# Designing a minibinder against Corynebacterium acyl carrier protein

The target is acyl carrier protein from Corynebacterium: MSQLGEQLARALGAQPAASEEPEDTSDTRTQITRLIARVKDMDREAVDVDADFREDLGFSRLELLELALRVEQATGLQVGDEDAFTFSTAAEVIAAVDKQNRAQ

The starting binder is: SPEKEEKEEEFIKKLFEFFPKAREAVEEAAAGLDEETREKILQSFHFLSRKMMLHLVPQFKPAMAAQ

Predicted starting complex, target first:
């Protein structure tokens, strides 16, 4: 039992989160789905990247604004400022971030 | 709920009425400075505005996440 308990504890919180990861070992998809999961308070593994933010995932306009702000802070990508939301799905955000990263 | 969504949209509307006007005021106040300094000031104001919004938005969200 304690071996299994140790595995579980490791999965839940043993990552050495803190120290500067030299760069982000997470790919863009993982990064973006983590932000989505934070804003919508859902399990990251449950985020369907092809689902529509409003119609399928139930994002409010305020939640989309929060997501846009968090994405910009994490990646530098300016998504939908003003009052227009420019992306319908996580896949679109991921593609935009990847495109930005290639251009640099 | 419709009432909650309406209040959220009103809040968003106020953010995007306030911050562009504040940016205009900053542009005006910086109008006598050289272009490089003016650009840095406006860029700093942009990042400050986004950080302020990110601080305000979660406090406005109802504590909704299903428990």
């Amino acid at each position: 039992m304690s071996q299994l308990g140790e595995q579980l504890a490791r999965a839940l919180g043993a990552q050495p989160a803190a120290s500067e990861e030299p760069e982000d070992t997470s790919d863009t998809r993982t990064q973006i789905t983590r932000l989505i999961a934070r804003v919508k308070d859902m399990d990251r593994e449950a985020v369907d990247v092809d689902a529509d933010f409003r119609e399928d995932l139930g994002f409010s306009r305020l939640e989309l604004l929060e997501l846009a702000l968090r994405v910009e802070q994490a990646t530098g990508l300016q998504v939908g400022d003003e009052d227009a939301f420019t992306f319908s799905t996580a896949a679109e955000v991921i593609a935009a971030v990847d495109k930005q990263n290639r251009a640099q | 709920s419709p009432e909650k969504e309406e209040k959220e949209e009103e809040f968003i509307k106020k953010l995007f009425e306030f911050f562009p006007k504040a940016r205009e005021a900053v542009e005006e106040a910086a109008a006598g400075l050289d272009e490089e300094t003016r650009e840095k000031i406006l860029q700093s104001f942009h990042f400050l505005s986004r950080k302020m919004m990110l601080h305000l938005v979660p406090q406005f969200k109802p504590a909704m996440a299903a428990q």

All structures and effects described here come from computational prediction of the binding interface, not from measurement.

## Mutant 1

What do Ser49Ala and Met53Lys do to the starting binder? Predicted affinity decreases sharply, and no reliable pose emerges. Binder Ser49 has no steady target contact, while Met53 rests on target Leu69. Placing a charge beside that leucine might be costly, but the two substitutions cannot be judged separately here.

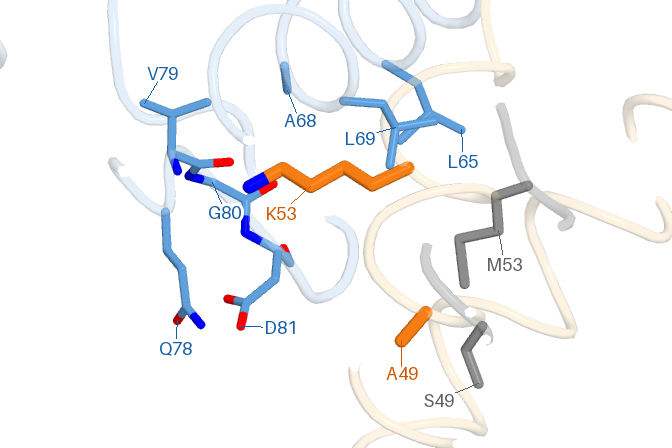
Met53Lys and Ser49Ala near target Leu65, Leu69 and Asp81, with old side chains gray, new ones orange and target residues blue. The close-ups each come from a single predicted structure, whose polar contacts are dashed; only those that persist from model to model count as bonds in the text.

## Mutant 2

How does the starting binder respond to Leu48Lys with Arg50Thr? The pair is expected to reduce affinity greatly, leaving the pose uncertain. Binder Arg50 lies against target Leu69 and forms a salt bridge with Glu72, which threonine cannot do. Binder Leu48 makes no steady target contact, though a lysine there could disturb the binder's own packing.

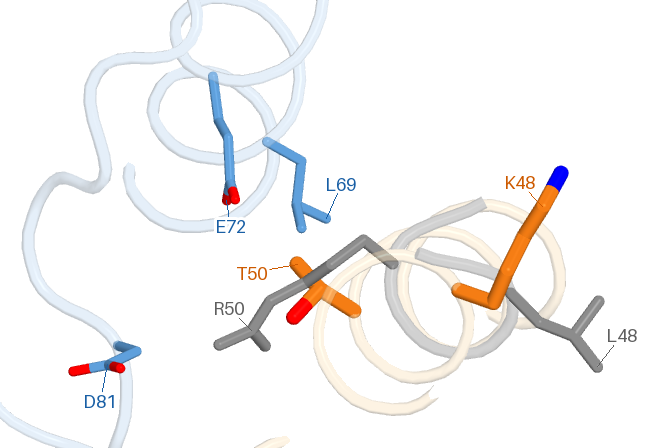
Arg50Thr and Leu48Lys, with target Leu69, Glu72 and Asp81.

## Mutant 3

What if Arg50Thr is paired with Pro58Leu? Predicted affinity increases greatly. Binder Thr50 packs against target Glu72 without the salt bridge, and Leu58 settles on target Glu66, where proline only grazed Glu66 and Arg70. The pose shifts, and binder Lys61 loses its hydrogen bond to the target's Val39 backbone.

Leucine may help by adding contact and regularizing the second helix. Arg50Thr appears in both this mutant and the last, so its partner substitution matters. This becomes the working design.

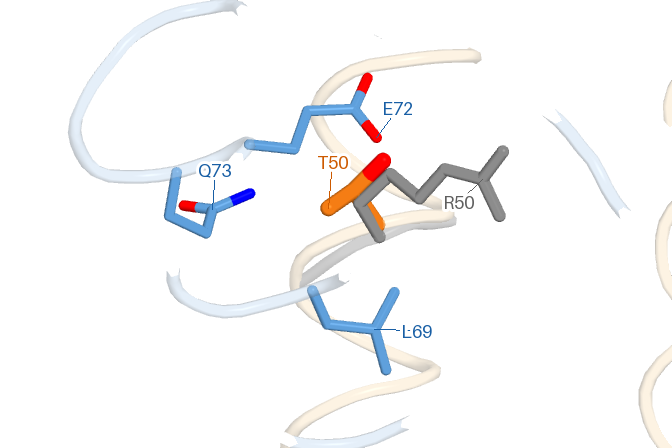
Arg50Thr beside target Leu69, Glu72 and Gln73.

## Mutant 4

What follows from Glu9Arg and Met53Tyr? They are predicted to weaken binding severely, with no dependable pose. In the working design, binder Glu9 forms a salt bridge with target Arg61, so arginine would bring like charges together. Tyrosine may also be too bulky for methionine's place on target Leu69.

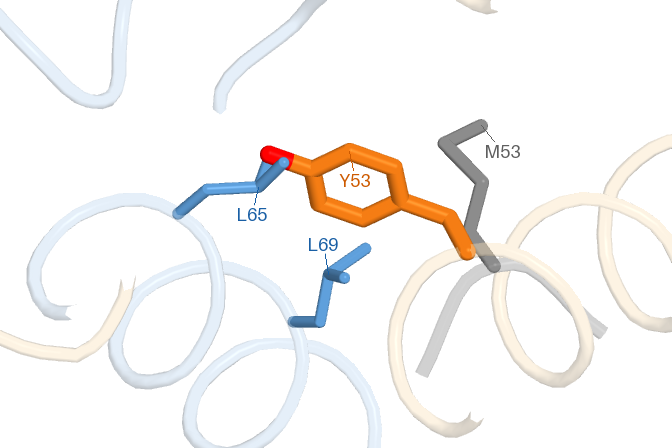
Met53Tyr near target Leu65 and Leu69.

## Mutant 5

How do Phe11Tyr and Lys61Asn fare? Predicted affinity falls steeply, and the binder cannot be placed with confidence. Both original residues touch target Leu62, and binder Lys61 also pairs with target Glu66. Short, neutral asparagine cannot keep that salt bridge, while tyrosine brings a hydroxyl to a nonpolar contact. Either could contribute.

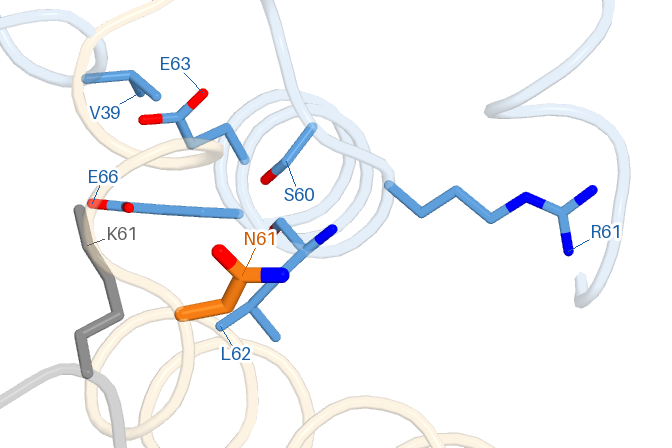
Lys61Asn with target Val39, Leu62 and Glu66.

## Mutant 6

What is the effect of Glu9Asn with Leu15Arg? This mutant is expected to reduce affinity markedly and has no settled pose. Asparagine removes the charge that pairs binder position 9 with target Arg61. Binder Leu15 only brushes target Leu65, but arginine would put a charge near that hydrophobic side chain.

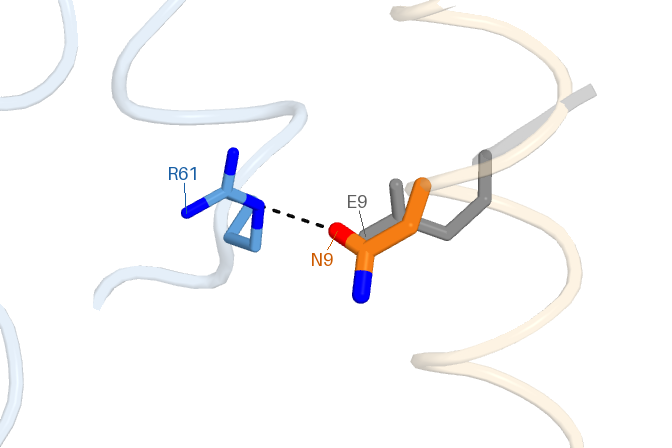
Glu9Asn beside target Arg61.

## Mutant 7

Where do Glu8Arg and Phe16Tyr lead? Predicted affinity decreases greatly, without a trustworthy pose. Binder Glu8 lies against target Leu62, and Phe16 against Leu65. Reversing the charge at position 8 could be unfavorable near target Arg61, and the added hydroxyl at 16 may suit the leucine contact poorly.

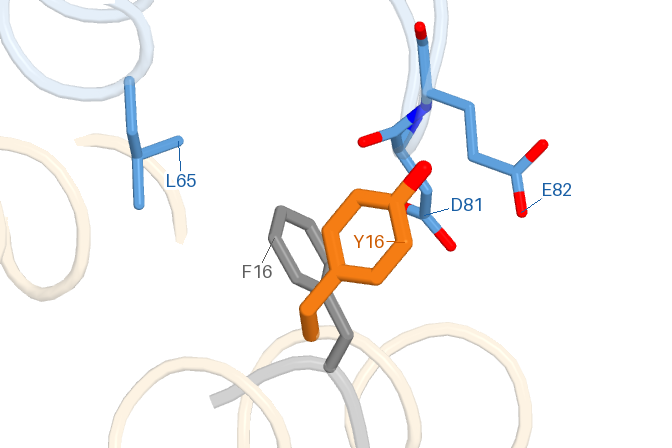
Phe16Tyr with target Leu65, Asp81 and Glu82.

## Mutant 8

What happens with Glu8Leu, Glu9Arg, Leu54Val and Leu56Lys together? They are predicted to weaken binding substantially, and the pose is unresolved. Binder Arg9 would again face target Arg61, while valine has less reach than Leu54, which spans target Leu69 and Arg70. Binder Glu8's contact with target Leu62 is also at stake; Leu56 has no steady partner. No single cause can be isolated.

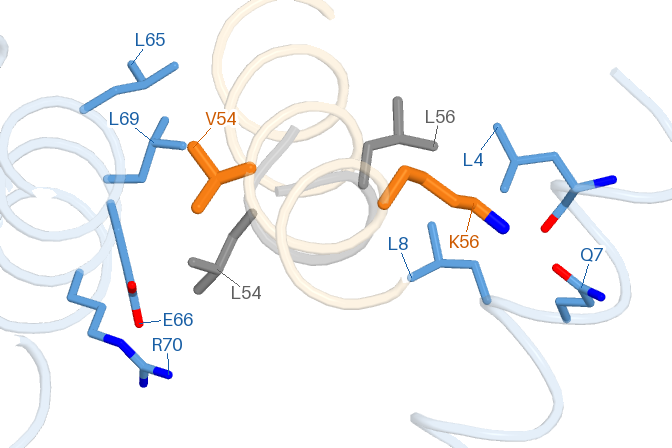
Leu54Val and Leu56Lys, with target residues including Leu4, Leu69 and Arg70.

## Mutant 9

How do His55Phe and Leu58Tyr affect the working design? Predicted affinity drops sharply. Binder position 55 has no steady target contact before or after. Tyr58 only skims target Glu66 and Arg70, where leucine sat against Glu66, and binder Val57 loses target Leu65. The larger ring probably fits this spot less well.

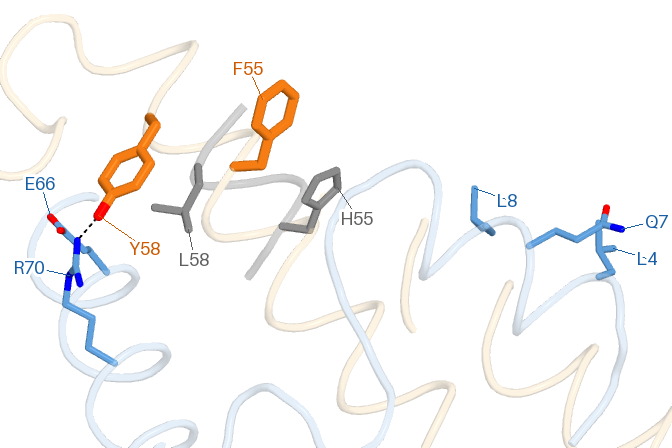
Leu58Tyr and His55Phe, with target residues including Glu66 and Arg70.

## Mutant 10

What about Glu6Ala and Glu9Asp? Predicted affinity is essentially unchanged. Binder position 6 has no steady contact either way. Asp9 keeps the salt bridge to target Arg61 and also packs against it, while binder Ile12 gains target Leu65. The charge at position 9 seems to matter more than side-chain length. Neither substitution is carried forward.

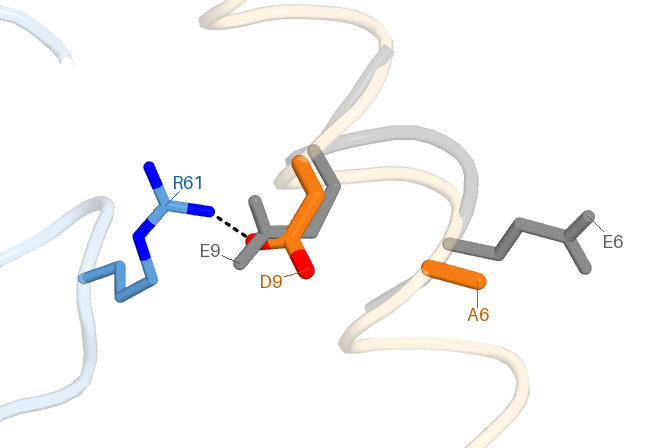
Glu9Asp and Glu6Ala, with target Arg61.

## Mutant 11

What comes of Leu54Tyr and Val57Trp? The pair is expected to reduce affinity severely, and no convincing pose remains. Binder Leu54 sits against target Leu69 and Arg70, and Val57 nestles among target Leu62, Leu65 and Glu66. Large rings at these central positions plausibly crowd the helices apart.

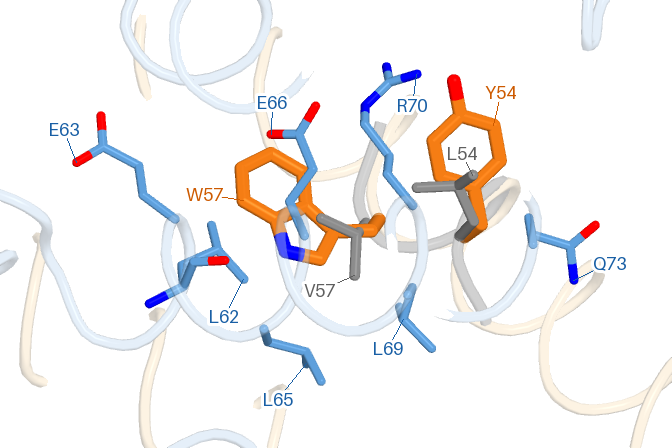
Leu54Tyr and Val57Trp along target Leu62, Leu65, Glu66, Leu69 and Arg70.

## Mutant 12

How does the combination Phe16Met, His46Asn, Leu54Tyr and Leu56Tyr behave? Predicted affinity decreases steeply, with the pose in doubt. The substitutions alter binder Phe16's contact with target Leu65 and His46's hydrogen bond to target Glu72, while position 56 has no steady contact to lose. Leu54Tyr recurs from the previous mutant, making bulk there a suspect, though an unproven one.

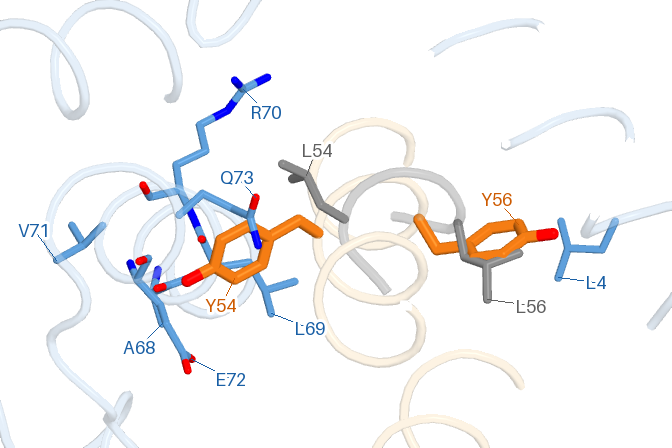
Leu54Tyr and Leu56Tyr, with target residues including Leu69, Arg70 and Gln73.

## Mutant 13

What results from Glu17Ala, Ala25Glu, Met53Lys and Pro62Ala? Together they are predicted to strengthen binding. Binder Lys53 rests on target Leu69 as methionine did, presumably through its hydrocarbon stem. The other three positions make no steady target contact before or after, so the contacts do not explain the gain.

Lysine at 53 is evidently acceptable in this setting, which cautions against blaming its charge alone in mutant 1. All four substitutions enter the working design.

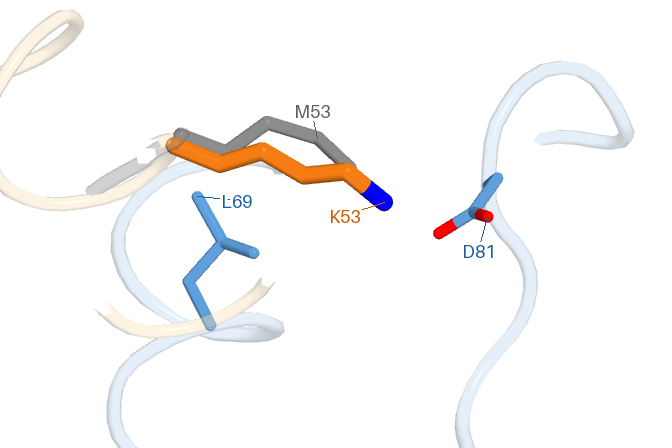
Met53Lys with target Leu69 and Asp81.

## Mutant 14

What do Phe16Ser and Lys61Leu do to this working design? They are expected to reduce affinity greatly. Binder Phe16 covers target Leu65, Asp81 and Glu82, while Lys61 touches target Leu62 and forms a salt bridge with Glu66. Neither replacement keeps a steady contact, probably because serine is too small and leucine is shorter and uncharged. The pose shifts, and binder Val57 and Leu58 both lose target Glu66.

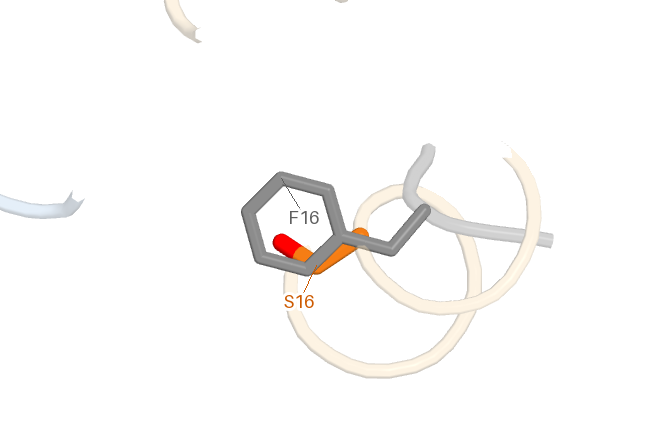
Phe16Ser, with no target residue close enough to be drawn.

## Mutant 15

How do Glu8Leu and His46Gln perform? Predicted affinity decreases sharply, and the pose is no longer reliable. Binder His46 hydrogen-bonds to target Glu72 and touches Gln78, and Glu8 lies on target Leu62. Leucine would seem a natural partner for Leu62, so the packing contact alone offers no explanation.

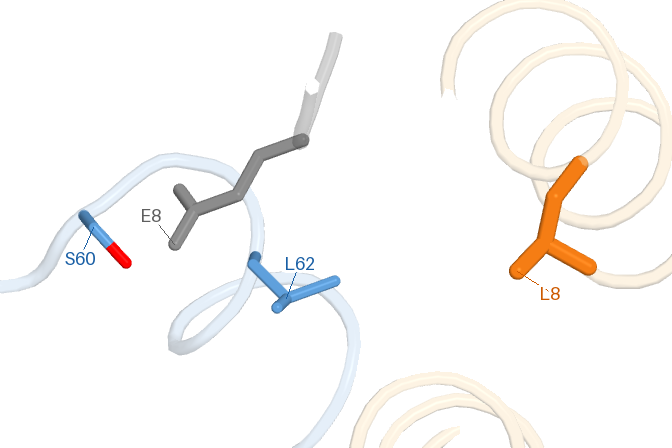
Glu8Leu beside target Ser60 and Leu62.

## Mutant 16

What if His46Gln accompanies Phe16Met? Predicted affinity stays about the same. Binder Gln46 keeps the hydrogen bond to target Glu72 but loses Gln78, and Met16 holds target Leu65 and Glu82 but loses Asp81. The pose shifts, bringing binder Leu48 against target Leu12.

Since glutamine is tolerated here, Glu8Leu is the likelier cause of the previous mutant's decline. The working design is kept as it is.

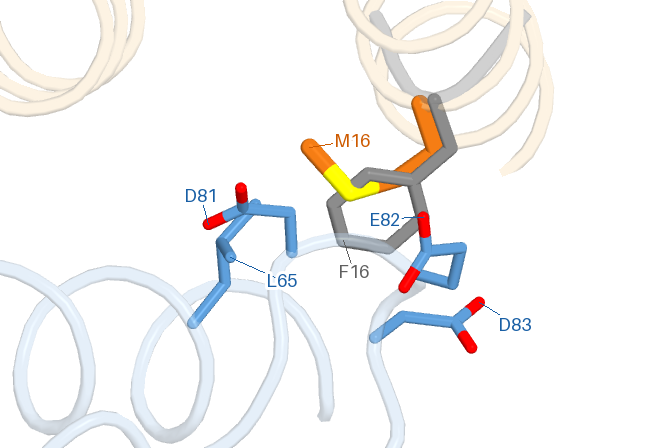
Phe16Met with target Leu65, Asp81 and Glu82.

## The final design and what the target favors

The best design is mutant 13, which carries Glu17Ala, Ala25Glu, Arg50Thr, Met53Lys, Pro58Leu and Pro62Ala. It has a confidently modelled interface and much higher predicted affinity than the starting binder.

Its sequence is: SPEKEEKEEEFIKKLFAFFPKAREEVEEAAAGLDEETREKILQSFHFLSTKMKLHLVLQFKAAMAAQ

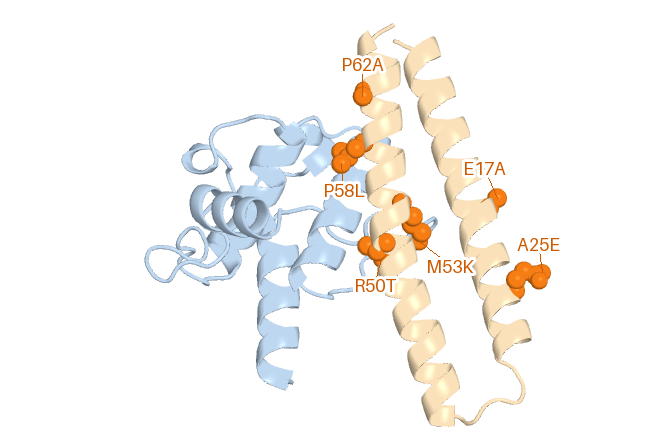
The final complex, with the target pale blue, the binder pale orange and side chains that differ from the start as orange spheres.

The predictions favor nonpolar cover for the target's Leu62, Leu65 and Leu69. Binder Phe11, Ile12, Val57 and Phe60 gather around the first, Phe16 and Val57 meet the second, and Leu54 and the stem of Lys53 meet the third. Position 16 appears to need a sizeable hydrophobic side chain, either phenylalanine or methionine. Aliphatic residues suit 54, 57 and 58, where every mutant introducing a large ring has much lower predicted affinity.

Around this core, the predictions favor binder Lys61 opposite target Glu66, glutamate at 8, an acidic residue at 9 near target Arg61, and histidine or glutamine at 46 to hydrogen-bond with target Glu72. Threonine serves at 50 alongside Leu58, without a salt bridge. Although these preferences are inferred from combined substitutions, they argue against removing or reversing the charges at 8, 9 and 61, shrinking position 16 to serine, or crowding the second helix with aromatics.